# Nanobody substitutions against a Rhizobium DUF982 domain-containing protein

Target, a DUF982 domain-containing protein from Rhizobium: MRIYAVRCDCFVSFTEEASDMDTRWRNVVLIACKRTASMQAIATTQQALHCLLTHWPIAEGAAYMRALQICEGVEAKRALADEAEAAFRDACDEAHITYDVVMPSGVVGA

Starting nanobody, numbered sequentially along its chain: QVQLQESGGGLVQAGGSLRLSCTTSGLTSSIVILSWFRQAPGEEREFVGAIDLLGDDTDYADSVKGRFTISRDNAKNTFYLQMNSLKTEDTAVYYCAALVERSGRSNSYSLYWGQGTQVTVSS

The predicted pose of the binder on its target:
């Protein structure tokens, strides 16, 4: 089984402000970055969009297109961030990308 | 606010060439990725290629690699898809999509789609 890695300029902070919480996911999805063989943390719908549009391993697939559509829907308030997280994991499964799901340790807001 | 308009579609013989344009307007912030997708009747939309403006890099689907080229005209806010050695399998509606940085928040993006332009490749 091959681990696919994606590199981008996105980042995740467990202590960042809560101003974008409508798009922040409940969990962090860690995927291998193809360019650097390092792990990439995906915790927002915007980060997922960037990964889906940069060097994604496959060009077609129902889960891939569904992930793009749901992520767009979160921006338009037609879908929930939890739905985008799930759709992104389905796209990873379809593309044979190995990932881990972790809970953030920090408290958001308050 | 952001609007994308594709043009340049039409009927072309197999083996021929066609250049599509994606003209952007209403931008108040930077495009980070410009992508091309296509959709044949009865099929899911599929990725064709992208230009990553942050990484200064391009990517193409295996089915078009070596035949299609994405380019940008900085002076006109226009992106192109040059399609060479066209095949009947390339028949589809072609869409451009732009990932644009949202104003006011770094690392926050919005995805916009154009309306599409029809490309028909006859044998």
């Amino acid at each position: 089984m091959r681990i696919y890695a994606v590199r981008c300029d996105c980042f995740v902070s467990f202590t960042e402000e809560a101003s974008d919480m409508d798009t922040r996911w409940r969990n962090v999805v860690l995927i291998a970055c193809k360019r650097t063989a390092s792990m990439q943390a995906i915790a927002t719908t915007q980060q997922a969009l960037h990964c889906l549009l940069t060097h994604w391993p496959i060009a077609e697939g129902a889960a891939y297109m569904r992930a793009l559509q749901i992520c767009e829907g979160v921006e338009a308030k037609r879908a929930l961030a939890d739905e985008a997280e799930a759709a992104f994991r389905d796209a990873c499964d379809e593309a044979h990308i190995t990932y881990d799901v972790v809970m953030p340790s920090g408290v958001v807001g308050a | 606010q952001v609007q994308l308009q594709e043009s340049g579609g039409g009927l072309v013989q197999a083996g021929g060439s066609l250049r599509l344009s994606c003209t952007t307007s209403g931008l108040t912030s930077s495009i980070v990725i410009l992508s091309w997708f296509r959709q044949a009747p009865g099929e899911e939309r599929e990725f064709v290629g992208a230009i990553d403006l942050l990484g200064d890099d391009t990517d193409y689907a295996d089915s078009v690699k070596g035949r299609f080229t994405i380019s940008r005209d900085n002076a006109k806010n226009t992106f192109y898809l040059q399609m060479n050695s066209l095949k009947t399998e390339d028949t589809a509606v072609y869409y451009c999509a732009a990932l644009v940085e949202r104003s006011g928040r770094s690392n926050s993006y919005s995805l916009y789609w154009g309306q599409g332009t029809q490309v028909t490749v006859s044998s």

All structures and binding changes here are computational predictions, and none has been confirmed by measurement.

## Step 1: D57T+L99V+N107L

Q: If D57T+L99V+N107L were the only difference from the starting nanobody, our first template, would binding remain the same?

A: No, it is predicted to decrease sharply, so the template stays. Binder D57 hydrogen-bonds to target H55, binder L99 rests against target L49 and L53, and binder N107 grazes target D9 and Q46. The variant cannot be placed reliably. Valine may be too short to reach the leucines, but any of the substitutions could be responsible.

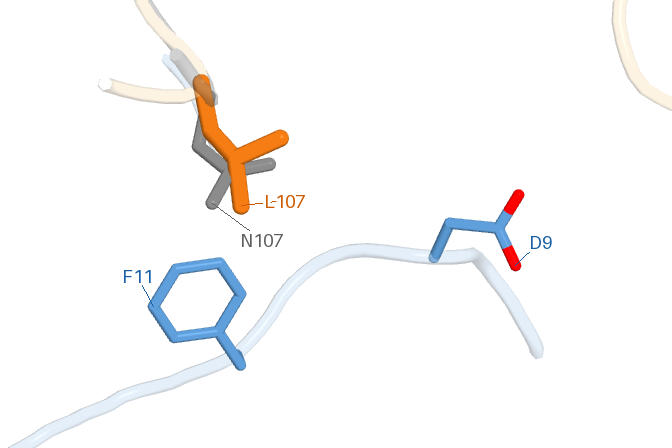
N107L overlaid on the template's pose near target D9 and F11, with the old side chain gray, the new orange and target residues blue. Here and below, any dashes link polar atoms that lie close in one sampled model; a bond that most other predictions lack is treated as absent in the text.

## Step 2: R102Q+R105N

Q: With R102Q+R105N, is binding tightened or loosened?

A: Tightened, by the prediction, and this variant becomes the template. In the binder's CDR3, R102 gives up a salt bridge to target E75, and R105 a glancing contact with target S19. Neither replacement touches the target steadily, so the contacts do not explain the gain.

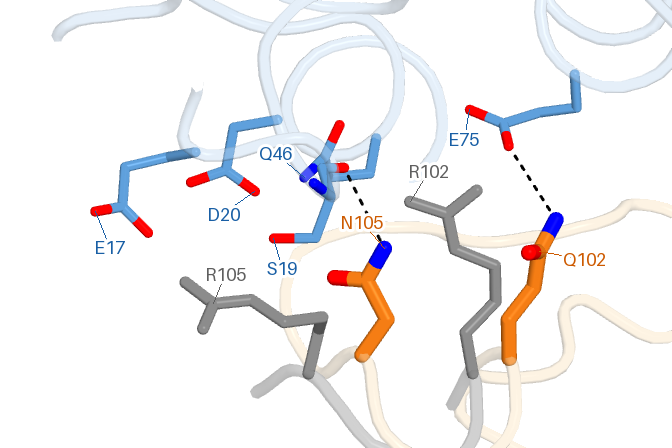
R102Q+R105N with target E17, S19, D20, Q46 and E75.

## Step 3: N107G+Y109K

Q: Can N107G+Y109K be regarded as beneficial for engaging the target?

A: No, it is predicted to be about neutral, and the template is unchanged. Binder N107 has a backbone hydrogen bond to target Q46, which glycine only brushes. Binder K109 lies against target Q46 as the tyrosine does, and adds a salt bridge to target E16. The gain and loss may cancel.

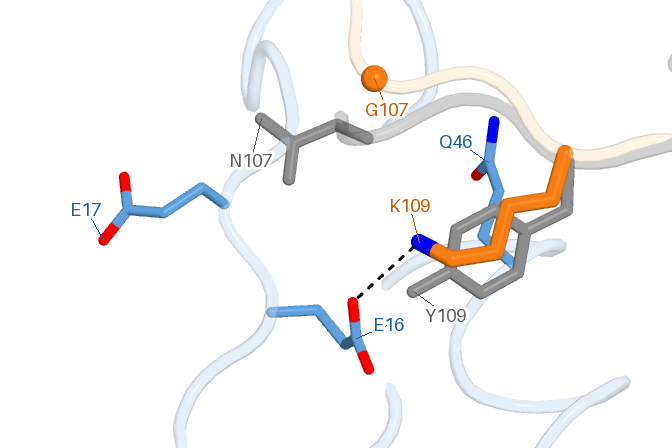
N107G+Y109K near target E16, E17 and Q46, with the old binder overlaid on the new pose.

## Step 4: Y109K

Q: How does Y109K alone stack up against the template?

A: Roughly level in computed binding, so it is not adopted. Either side chain leans on target Q46, suggesting that the ring is dispensable. This time no salt bridge forms, and binder F47 loses contact with target Y64.

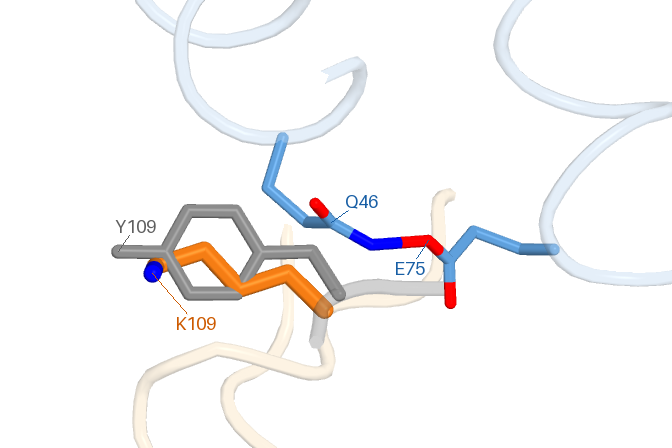
Y109K beside target Q46 and E75.

## Step 5: D59N+G104L+L111F

Q: Before I order D59N+G104L+L111F, does it hurt binding?

A: Yes, predicted binding suffers badly, and the variant is dropped. In the template, binder D59 hydrogen-bonds to both the backbone and side chain of target H55, binder L111 touches target E72, and binder G104 has no stable partner. No dependable complex emerges for the variant. Replacing glycine might restrict the shape of CDR3, though that change is not isolated.

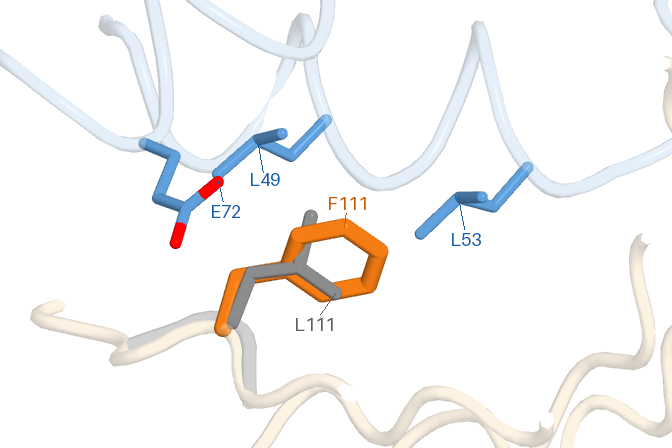
L111F overlaid on the template's pose near target L49, L53 and E72.

## Step 6: I33A+D59N+Y109K

Q: What is the net effect of giving the template I33A+D59N+Y109K?

A: A net gain in predicted binding, and all three are carried forward. In CDR1, I33 presses against target H50, L53 and T54, whereas alanine only skims H50 and T54. Binder position 59 trades its bonds to target H55 for one to the backbone of target T54, and binder K109 stays against target Q46.

Elsewhere, binder S35 gains a hydrogen bond to the backbone of target L53, and binder A50 and D52 settle against target T54 and H50, respectively. Binder E46 stops pressing on the like-charged target E60. A smaller residue at 33 may let its neighbours approach the helix, but this step cannot assign credit.

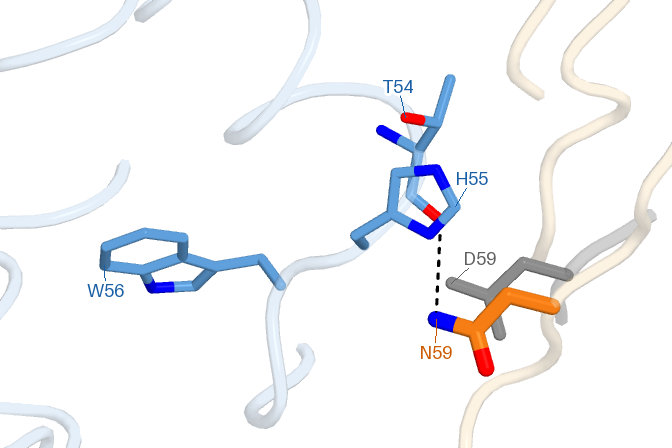
D59N with target T54, H55 and W56.

## Step 7: N59D

Q: If N59D were the only difference from the template, would binding remain the same?

A: Yes, it is expected to stay about the same, and N59 is retained. Aspartate loses the hydrogen bond to the backbone of target T54 and only grazes target T54, H55 and W56, so that bond appears to matter little. With Y109K also neutral alone, I33A is the likeliest source of the previous gain, although it is never tried by itself.

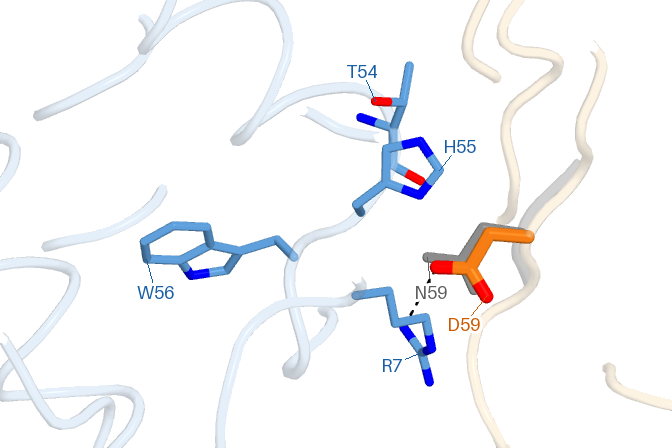
N59D with target R7, T54, H55 and W56.

## Step 8: A50F+D52H

Q: Does A50F+D52H tighten or loosen binding?

A: It loosens modelled binding greatly and is discarded. Both CDR2 residues sit against target T54 in the template, and binder D52 hydrogen-bonds to target H50 and H55. The variant finds no convincing placement. Two rings may crowd this snug site, and histidine may be a poor replacement for a carboxylate between histidines.

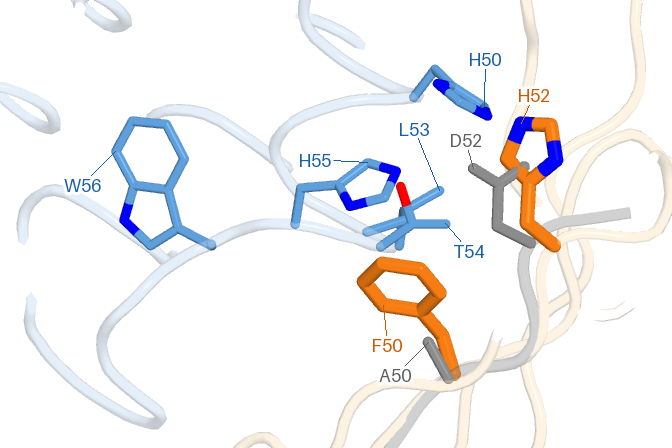
A50F+D52H overlaid on the template's pose near target H50, L53, T54, H55 and W56.

## Step 9: L54Q+N59V+L99H

Q: Can L54Q+N59V+L99H be considered beneficial?

A: No, it is predicted to be highly detrimental, so the template stands. Binder L54 contacts target H50, binder N59 bonds to the backbone of target T54, and binder L99 covers target L49, H50 and L53. The variant's position is uncertain. Making two packing leucines polar plausibly costs hydrophobic contact, while valine has no side-chain group for hydrogen bonding.

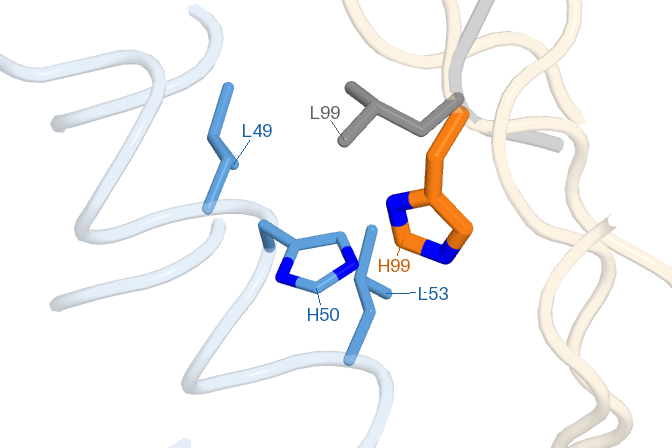
L99H overlaid on the template's pose near target L49, H50 and L53.

## Step 10: V32T+L111Q

Q: How does V32T+L111Q compare with the template?

A: Far behind in predicted binding, and it is set aside. Binder V32 hardly reaches target H50, while binder L111 nestles against target L53 and E72. There is no trustworthy pose to inspect, but a polar amide beside target L53 seems a likelier cause than the modest CDR1 change.

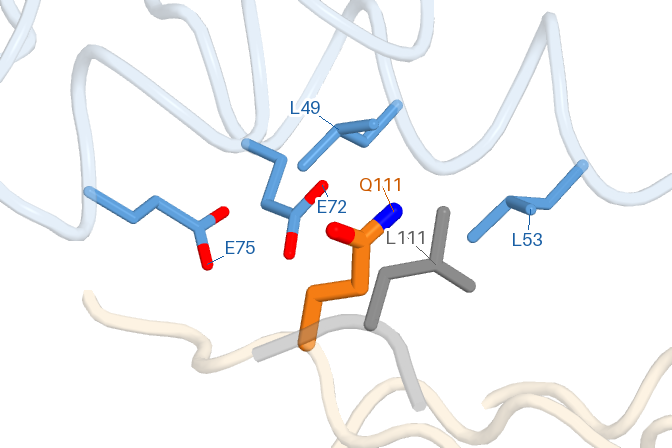
L111Q with target L49, L53, E72 and E75.

## Step 11: D52L

Q: Before D52L goes on the order sheet, does it hurt binding?

A: Yes, computed binding suffers severely, so D52 stays. Leucine cannot reproduce the aspartate's hydrogen bonds to target H50 and H55, and the binder no longer docks reliably. This single substitution isolates position 52 as important, probably because the histidines need a polar partner.

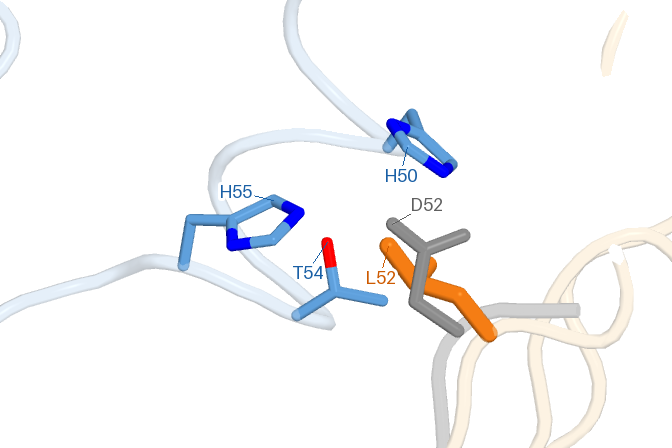
D52L overlaid on the template's pose near target H50, T54 and H55.

## Step 12: L53W+N107G+K109Y

Q: What is the net effect of L53W+N107G+K109Y?

A: A large net loss in predicted binding, and none is kept. The binder shifts, its G107 making a backbone hydrogen bond to target Q47. Binder Y109 reaches beyond target Q46 to Q47 and H50, hydrogen-bonding to the histidine. Binder position 53 has no lasting contact before or after, and binder F47 leaves target Y64. The new contacts do not explain the loss, which may reflect poorer seating overall.

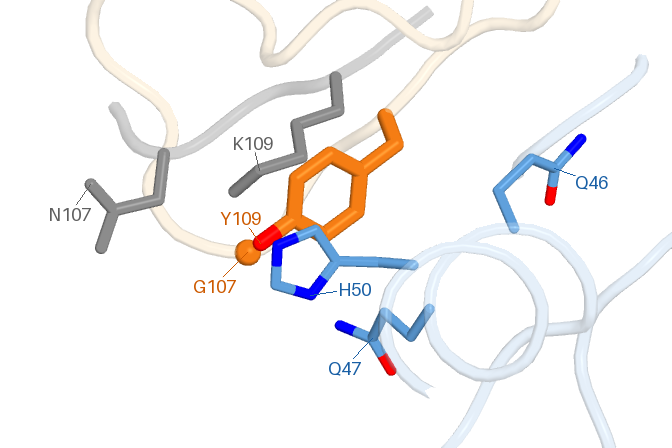
N107G+K109Y near target Q46, Q47 and H50, with the old binder overlaid on the new pose.

## Step 13: D57Q

Q: If D57Q were the only change, would binding remain the same?

A: No, it is predicted to decrease, so D57 remains. This CDR2 aspartate lightly touches target H55, whereas glutamine brushes target R7 and D9. Packing also disappears between binder F47 and target Y64, and between binder D52 and target H50. The short acidic side chain may therefore help position the interface indirectly.

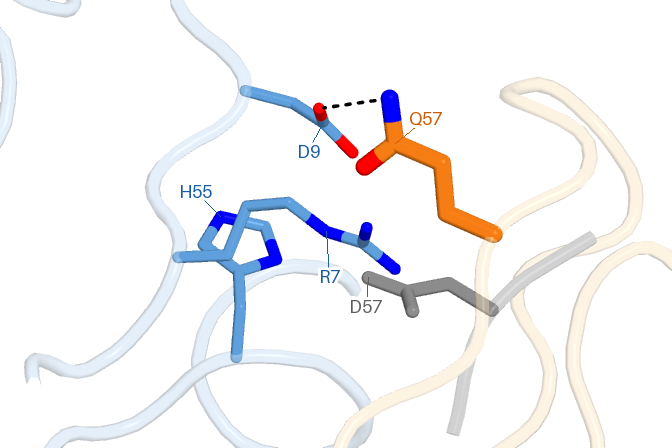
D57Q with target R7, D9 and H55.

## Step 14: D52K+G55V+Q102R

Q: With D52K+G55V+Q102R, is binding tightened or loosened?

A: Greatly loosened, according to the prediction, and the template holds. Binder G55 and Q102 have no steady partners, while binder D52 bonds to target H50 and H55. The variant has no well-defined pose. A long, positive lysine probably suits those histidines poorly, though the other substitutions may contribute.

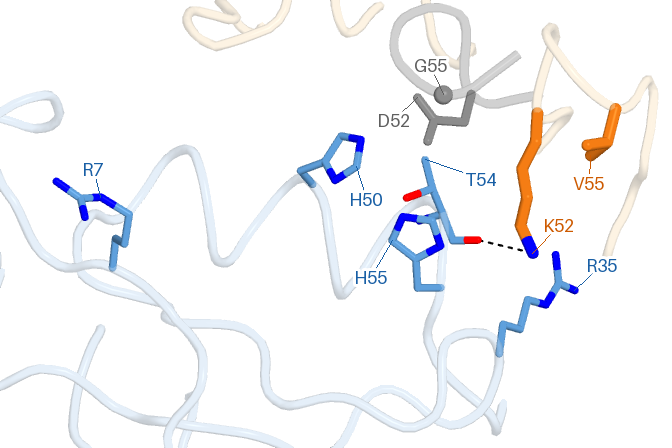
D52K+G55V with target R7, R35, H50, T54 and H55.

## Step 15: L111F

Q: Can L111F be regarded as beneficial for engaging the target?

A: Yes, it is predicted to be beneficial, and it joins the template. Phenylalanine keeps the leucine's contacts with target L53 and E72, reaches target L49 and makes a backbone hydrogen bond to target E75. The pose shifts, giving binder V100 and S110 backbone hydrogen bonds to target Q46 and E75, respectively. Binder K109 moves from target Q46 to E75, and binder D52 loses its packing against target H50 but keeps the hydrogen bond.

The larger ring seems to fill the leucine patch better. Its poor showing in step 5 may stem from the accompanying G104L or from the earlier template.

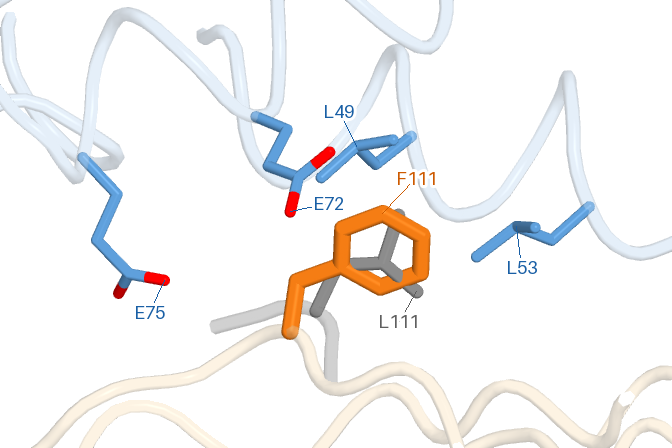
L111F near target L49, L53, E72 and E75, with the old binder overlaid on the new pose.

## Step 16: D52L+K109R+S110K

Q: How does D52L+K109R+S110K stack up against the template?

A: Far behind in modelled binding, and it is not taken up. Binder K109 lies along target E75, binder S110 hydrogen-bonds to target Q46 and E75, and binder D52 bridges target H50 and H55. The variant cannot be positioned with confidence. D52L, damaging alone in step 11, could account for this, leaving the CDR3 changes unjudged.

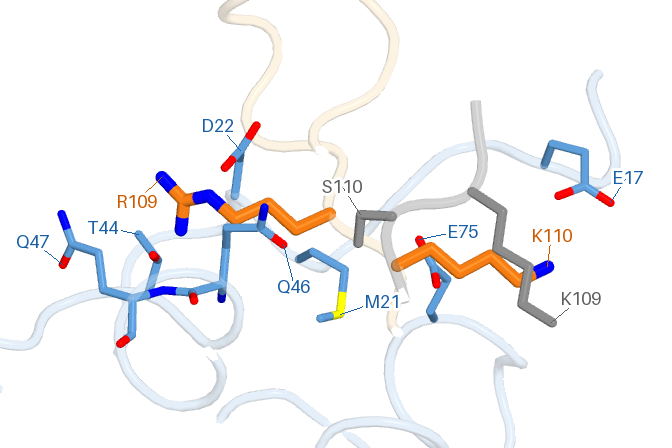
K109R+S110K overlaid on the template's pose near target E17, D22, Q46 and E75.

## Step 17: V32P+Q102R

Q: Before I order V32P+Q102R, does it hurt binding?

A: Yes, expected binding falls steeply, and the template is kept. Binder V32 just brushes target H50, but binder Q102 now hydrogen-bonds to target S19 and rests against target D22 and Q46. No reliable complex results for the variant. Arginine may not fit there, or proline may distort CDR1.

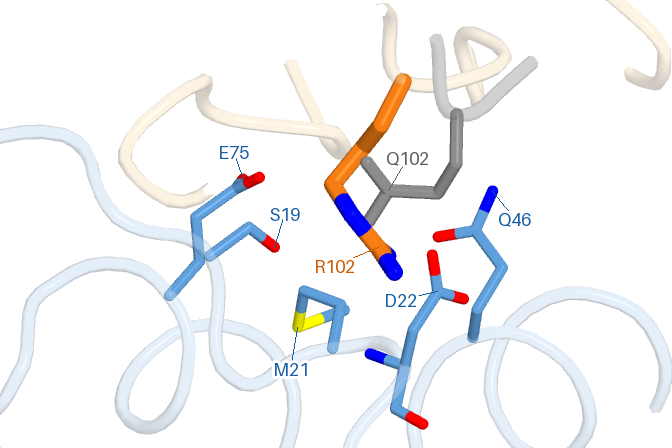
Q102R overlaid on the template's pose near target S19, M21, D22, Q46 and E75.

## I33A+D59N+R102Q+R105N+Y109K+L111F

The best design combines steps 2, 6 and 15. It is predicted to bind far better than the starting nanobody, with moderate confidence in the modelled interface.

Its sequence: QVQLQESGGGLVQAGGSLRLSCTTSGLTSSIVALSWFRQAPGEEREFVGAIDLLGDDTNYADSVKGRFTISRDNAKNTFYLQMNSLKTEDTAVYYCAALVEQSGNSNSKSFYWGQGTQVTVSS

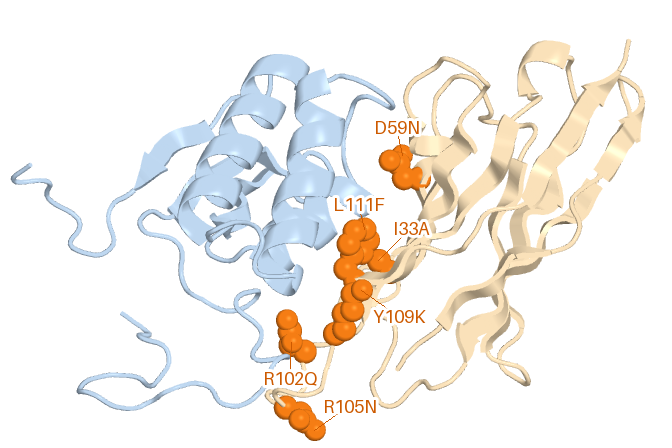
The whole final complex, with the target pale blue, the binder pale orange and side chains that differ from the start as orange spheres.

## What this target wants from a binder

The predictions favor hydrophobic cover for target L49 and L53, supplied by phenylalanine at binder 111 and, on less direct evidence, leucine at 99. They also favor aspartate at binder 52, bonding to target H50 and H55, and aspartate over glutamine at binder 57. Small residues at binder 33 and 50 appear to suit the surface around target T54. Binder Q102 and S110 add polar contacts, though neither is varied alone. Binder 59 tolerates aspartate or asparagine, and 109 accepts tyrosine or lysine where compared directly.

The untested framework also contributes in the model. Binder F37, R45 and F47 together cover target L53, A59, Y64, M65 and L68, and binder W113 hydrogen-bonds to target E72.

The predictions argue most clearly against replacing binder D52. Combined substitutions also caution against polar residues at binder 99 and 111, bulk at 50 and arginine at 102, and they show that added contacts need not improve predicted binding.